# Designing a minibinder for a Paenibacillus transcriptional activator domain

The target is a bacterial transcriptional activator domain-containing protein from Paenibacillus.

Target sequence: MTEQDSIHKQQLCTQLFEQLHKNSFRILSDDWILRERDKWEEKLFTLSQFMSERCLESGEIVEAIKYLEWAIHFQPENEEVLKQIGDLYLSYSQLEQKDLEKQSS

Starting minibinder: SKEAAFSAEKVLIFSEVVQNSKQNIPKEKLKELFKEFSEKFDPLPDKEYSDESVYEASRKVLKKIDPNISKEEILNIISSKRKIADLFEKVESQ

Predicted starting complex, target first:
Amino acid sequence: MTEQDSIHKQQLCTQLFEQLHKNSFRILSDDWILRERDKWEEKLFTLSQFMSERCLESGEIVEAIKYLEWAIHFQPENEEVLKQIGDLYLSYSQLEQKDLEKQSS
Amino acid sequence: SKEAAFSAEKVLIFSEVVQNSKQNIPKEKLKELFKEFSEKFDPLPDKEYSDESVYEASRKVLKKIDPNISKEEILNIISSKRKIADLFEKVESQ
Repeated sequence: MTEQDSIHKQQLCTQLFEQLHKNSFRILSDDWILRERDKWEEKLFTLSQFMSERCLESGEIVEAIKYLEWAIHFQPENEEVLKQIGDLYLSYSQLEQKDLEKQSS
Repeated sequence: SKEAAFSAEKVLIFSEVVQNSKQNIPKEKLKELFKEFSEKFDPLPDKEYSDESVYEASRKVLKKIDPNISKEEILNIISSKRKIADLFEKVESQ
């Protein structure tokens, strides 16, 4: 995937997640509907992780956490994503502490 | 894929109308209505796929869920959910 292709995908994903947010993405959770949802929600989970990784590459930790929250919305029992969210909060806290130490020196 | 995007559009339309309906519809009846909706909706990609054909395929089932829903409200929901499905498909093609 080229850098231009990745940027275009990120722009489309931004629009997609904005639309999901605006439309109060609340749908029925009954098992007979879930079979229809599985393929496209699995792909949305993958896209949310893709966007989190792009945010991390840009140093946007808060935005990366927001996309991981989308990932957990699609897979609520995903322990790896929950751990990633916790690790990012710890990393963000360490960066805040480092910045405070630089200001006081 | 086109199949995943089409399935997303179908589920999003049905779910929006169910969530906004003031009727208390039993789960077994909703299951039957979703089957009926799918039987009308699923052939559309092989025939004519337009807002009007989606409306014609959808209107009877959606009015059973919400008897007061207007044609304009149904068309607005169809348009809104197709926009989401189209974005999803475009992202997948990248």

Every structure and binding effect here is a computer prediction, not a measurement.

## Helix 4 beside the target's Q19 and N23

True or false: K83→P strengthens binding over the parent, the best design so far (here, the starting one).

Result: False; predicted binding gets weaker. K83, in binder helix 4, only grazes the target's Q19, and proline makes no lasting contact. Farther along the helix, V91 and E92 lose packing against the target's K9 and K43. Proline may distort a helix that has to hold other side chains in place.

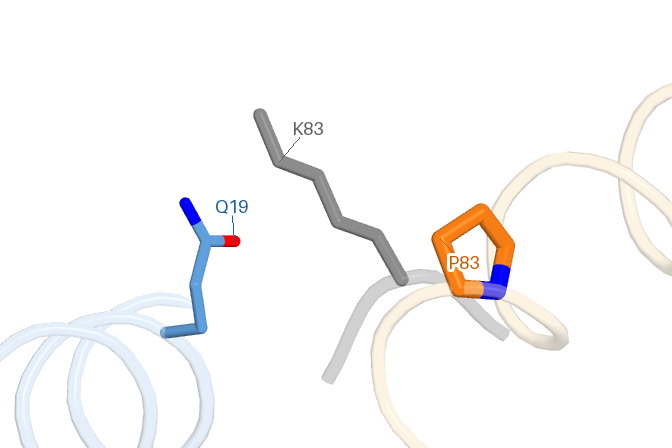
K83→P near the target's Q19, with the old side chain in gray, the new one in orange and target residues in blue. The close-ups each come from a single predicted structure, whose polar contacts are dashed; the text goes by what most predictions agree on, which may be fewer bonds.

Up, down or flat: binding after K81→H?

Result: Down, in the model. K81 in helix 4 hydrogen-bonds to the target's N23, while the shorter histidine finds no steady partner and may lack the reach. The binder's I84 also loses its packing on N23.

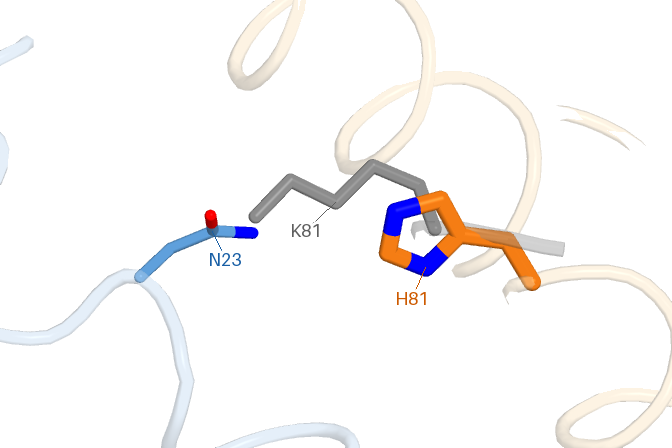
K81→H beside the target's N23.

## Helices 1 and 2 around the target's L28 and W32

How does binding shift, if at all, with F14→L?

Result: The prediction shifts downward. F14 in helix 1 lies against the target's L28 and W32. Leucine keeps neither contact, and the binder's V18 comes off L28 too. The broad aromatic ring seems to fill a space that leucine cannot.

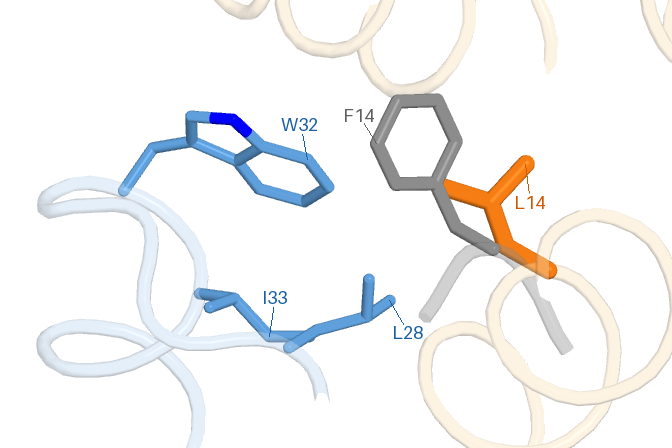
F14→L with the target's L28, W32 and I33.

What's the verdict on S15→A/K31→V?

Result: Unfavorable, with far weaker predicted binding. S15 in helix 1 rests on the target's I27 and L28, and K31 in helix 2 on its W32. Neither replacement holds a contact, and the binder's F14 and V18 also let go of L28. The patch loosens, though neither substitution can be blamed alone.

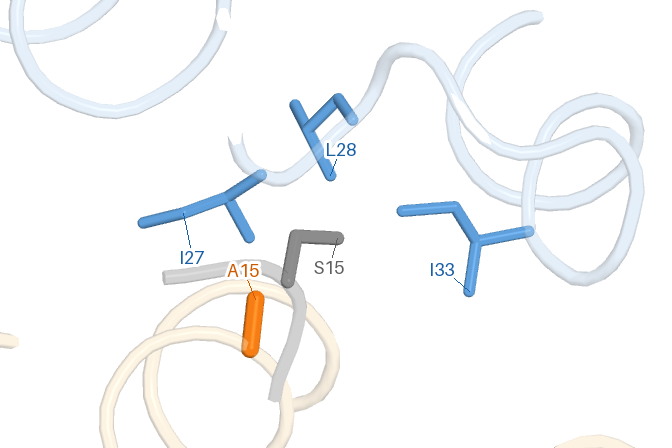
S15→A with the target's I27, L28 and I33.

Is K31→R/F34→L better than the parent, worse or the same?

Result: Worse, as modeled. Both positions are in helix 2. Arginine trades lysine's packing on the target's W32 for contact with L28 and a salt bridge to D30. Leucine keeps F34's contacts with the target's W32 and I33 but exchanges E36 for F25. The binder shifts its pose, and the new contacts apparently fail to make up for the old fit.

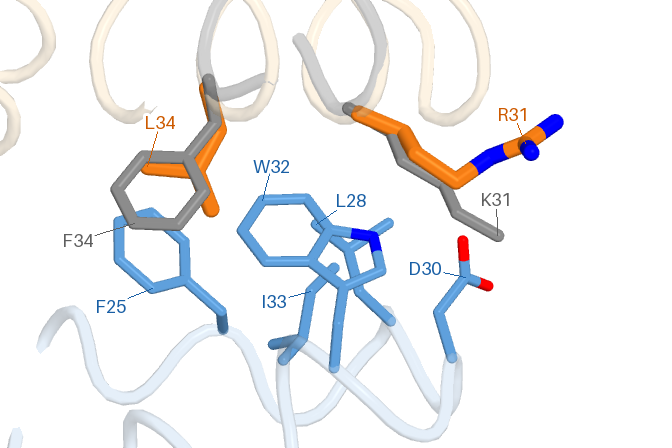
K31→R/F34→L with the target's F25, L28, D30, W32 and I33, the old binder laid onto the new pose.

Is A4→D/K31→A a help, a hindrance or neither?

Result: A major hindrance to predicted binding. In the parent, A4 in helix 1 brushes the target's W40 and K43, while K31 leans on its W32. The mutant cannot be placed reliably on the target, so there are no new contacts to interpret. Losing lysine's long hydrocarbon stem may matter, but so may the added charge at position 4.

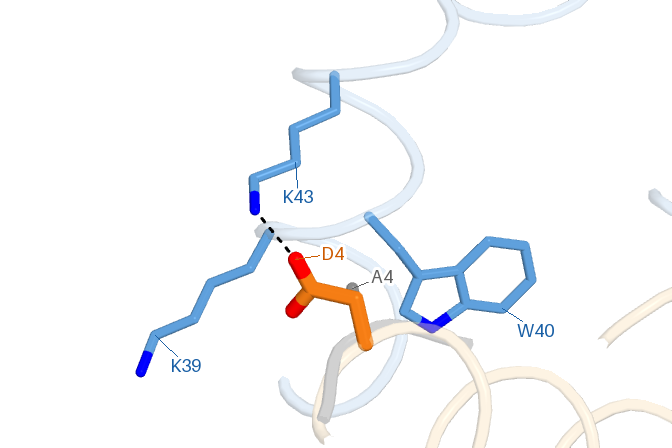
A4→D near the target's K39, W40 and K43.

## The target's W40 and its surroundings

True or false: V11→M strengthens binding.

Result: False; computed binding weakens. V11 in helix 1 nestles among the target's I33, E36, R37 and W40. Methionine keeps E36 and W40 and reaches F25, but gives up I33 and R37. The salt bridge from binder E92 to target K43 also goes. A compact, branched side chain probably suits this spot better than a long, flexible one.

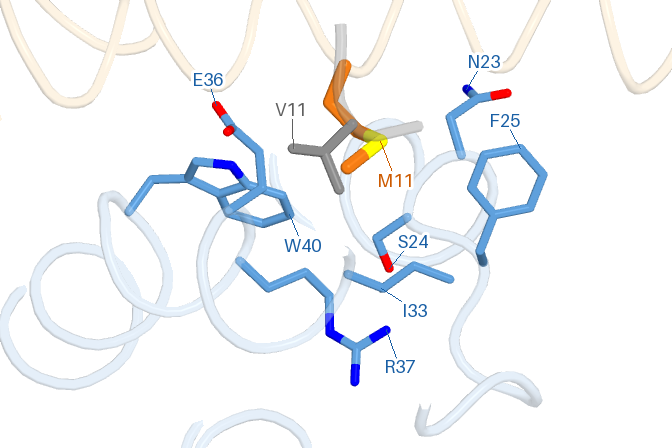
V11→M among the target's N23, S24, F25, I33, E36, R37 and W40.

Up, down or flat: binding after A4→L/L30→I?

Result: Sharply down, by prediction. Leucine at 4 packs against the target's K39 and K43, where alanine hardly made contact, and isoleucine at 30 in helix 2 still meets its W32. Yet the binder's S7 loses its hydrogen bond to the backbone of target E36, and its L12 and F14 leave the target's F25 and L28. Either substitution could be unsettling helix 1.

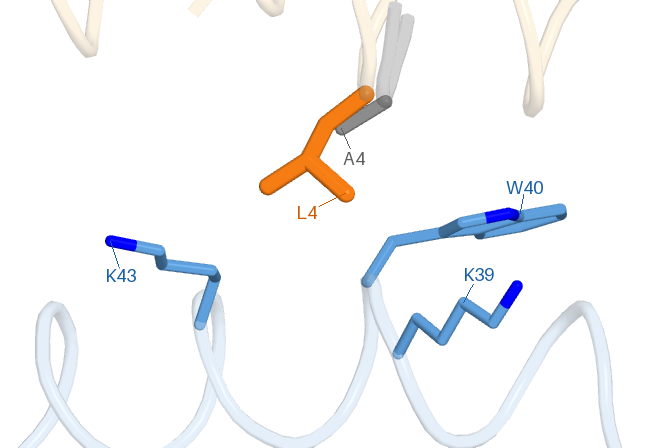
A4→L with the target's K39, W40 and K43.

Which way does binding move, if at all, with A8→L?

Result: Upward, in the model, and this mutant becomes the parent. Position 8 in helix 1 packs on the target's W40 before and after, but leucine likely covers more of the tryptophan's large, nonpolar ring. Nearby, the binder's S7 gains a hydrogen bond to W40 and its K10 settles against target E36, although V11 loses touch with target R37.

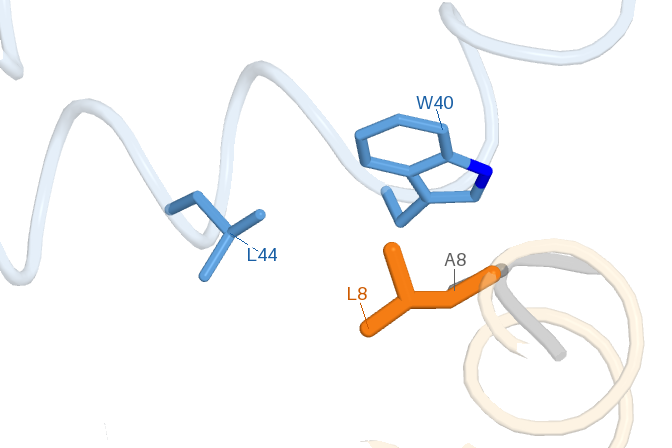
A8→L with the target's W40 and L44.

What's the verdict on I84→L?

Result: Neutral. Predicted binding is essentially unchanged, so I84 stays. This helix 4 residue contacts the target's Q19, L20 and N23, and leucine keeps these while adding L16. Elsewhere, binder E3 gains a salt bridge to target K39, while binder K27 loses its bridge to target D30. The site appears to accept either hydrophobic shape.

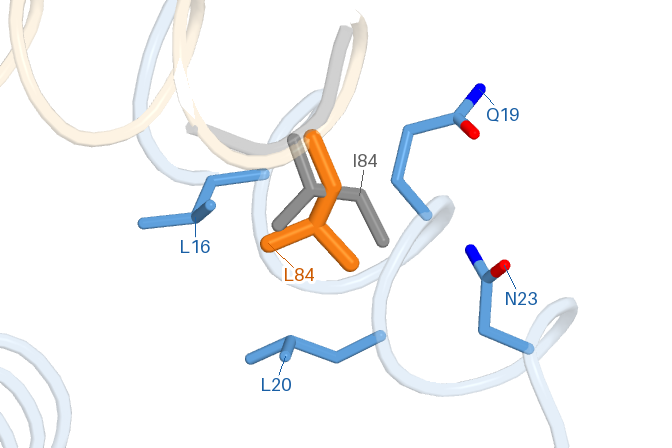
I84→L with the target's L16, Q19, L20 and N23.

Does E3→G bind better than the parent, worse or the same?

Result: About the same, as computed, and the parent is kept. E3, near the start of helix 1, only skims the target's K39, and glycine has no steady contact. Opposite charges this loosely paired probably contribute little.

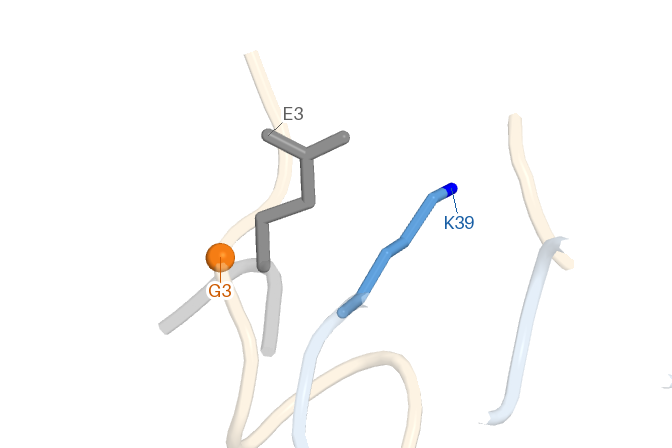
E3→G near the target's K39.

Would F88→D be a help, a hindrance or neither?

Result: A severe hindrance, by prediction. F88 in helix 4 packs on the target's W40, K43 and L44. Aspartate forms a salt bridge to K43 and touches the target's L12 and W40, but loses L44. The pose shifts, and the binder's S7 loses hydrogen bonds to the target's W40 and E36 backbone. A charge pair seems a poor substitute for a large ring in this mostly hydrophobic site.

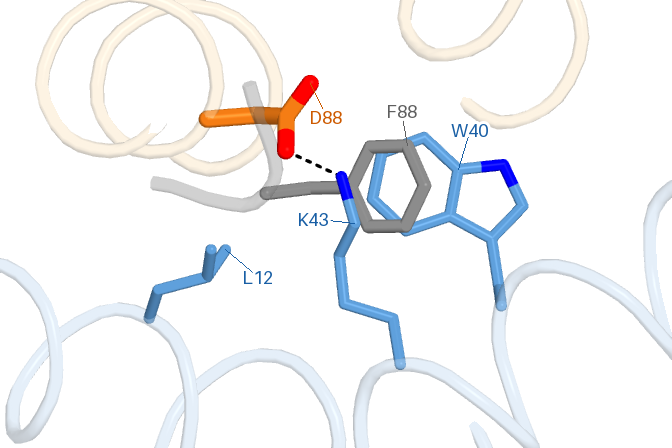
F88→D with the target's L12, W40 and K43, the old binder laid onto the new pose.

## Helix 2 at the target's D30 and W32

True or false: K27→S strengthens binding.

Result: True, predicted binding improves, and the mutant takes over as parent, keeping L8. K27 in helix 2 forms a salt bridge with the target's D30, which serine replaces with a hydrogen bond. A short side chain may make this link with less loss of flexibility. Distant changes could also contribute, as the binder's A4 now packs on target K43 and its F88 on target L16.

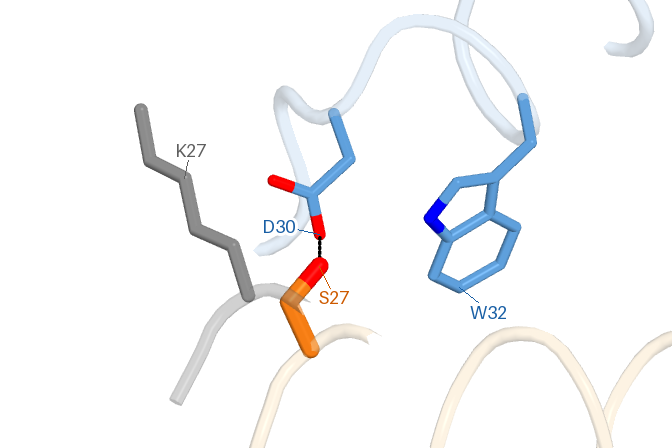
K27→S with the target's D30 and W32.

Up, down or flat: binding after L30→V?

Result: Down, as modeled. Valine still touches the target's W32, as leucine does, but the binder's S27 loses its hydrogen bond to target D30 and A4 comes away from target K43. Valine, like isoleucine, branches next to the backbone, which may suit this helical position less well.

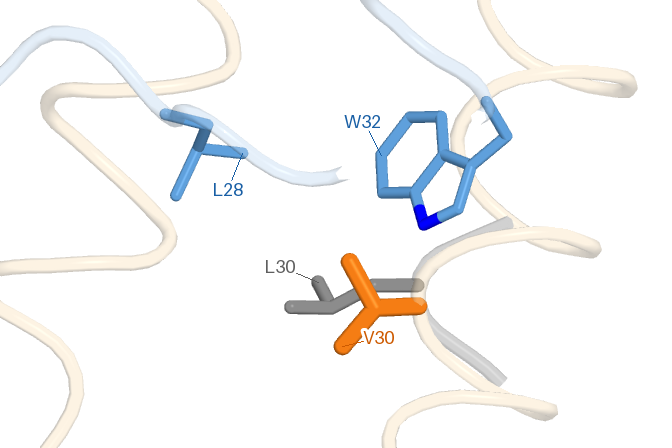
L30→V with the target's L28 and W32.

## Contacts across helices 1, 2 and 4

How does binding respond, if at all, to L30→I/F88→G?

Result: It falls steeply in the prediction. The parent's L30 rests on the target's W32, and its F88 on the target's L16, W40, K43 and L44. No dependable placement emerges for the mutant. Removing the ring would plausibly leave a cavity, in keeping with F88→D, but the change at 30 may share the blame.

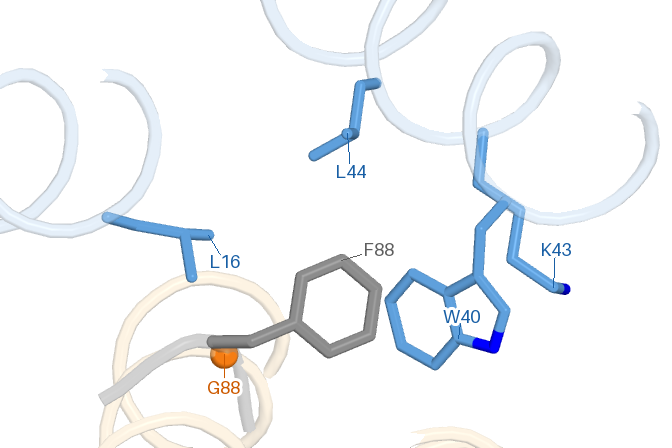
F88→G with the target's L16, W40, K43 and L44.

What's the verdict on S15→D/V91→A?

Result: Favorable. Predicted binding improves, and both substitutions are kept. In this parent, S15 only grazes the target's I27 and L28, and aspartate sits just as lightly by R26 and I27. V91 in helix 4 contacts the target's K9, L12, C13 and L47, of which alanine keeps only L47. Meanwhile, binder I84 gains target L20 and F88 gains L47. Helix 4 may seat better with less bulk, or aspartate may be drawn to the arginine, but the two effects cannot be separated.

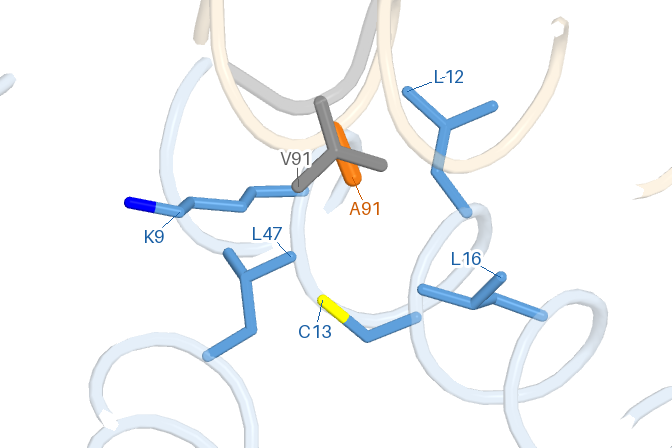
V91→A with the target's K9, L12, C13, L16 and L47.

## What the target wants from a binder

The best design carries A8→L/S15→D/K27→S/V91→A. It is predicted to bind far better than the starting minibinder, with a confidently modeled interface.

Its sequence: SKEAAFSLEKVLIFDEVVQNSKQNIPSEKLKELFKEFSEKFDPLPDKEYSDESVYEASRKVLKKIDPNISKEEILNIISSKRKIADLFEKAESQ

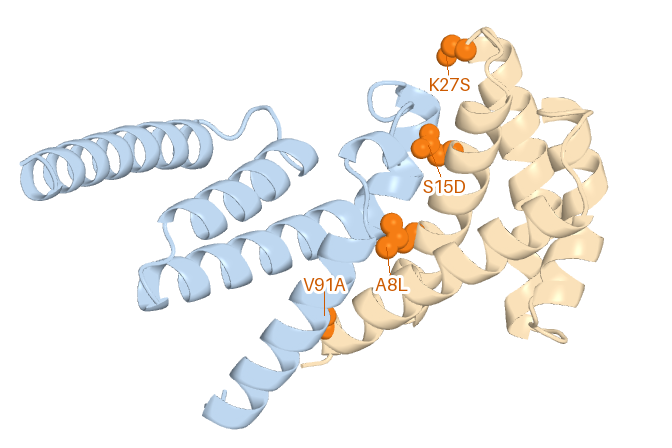
The final complex, with the target in pale blue, the binder in pale orange and side chains that differ from the start as orange spheres.

The predictions favor hydrophobic cover for the target's two exposed tryptophans. Around target W40, that means leucine at binder position 8, a compact valine at 11 and an aromatic ring at 88. The target's W32 is met by the binder's L30, F34 and the stem of K31, though the last two change only in double mutants. Phenylalanine is preferred to leucine at binder position 14, even though it is not among the final design's main contacts. Position 84 takes isoleucine or leucine.

Polar contacts frame this core. The binder's S7 hydrogen-bonds to the target's E36 and W40, and its S27 to D30 and W32. Binder K10 and E92 form salt bridges with target E36 and K43. Aspartate at 15 and alanine at 91 are favored as a pair, while position 3 tolerates glycine.

On the binder, the predictions argue against proline at 83, histidine at 81, methionine at 11, valine at 30 and giving up the ring at 88. Changes at 4 and 31, and isoleucine at 30, also call for caution, since every double mutant containing one fares worse. A new salt bridge does not appear to be worth disturbing the hydrophobic fit.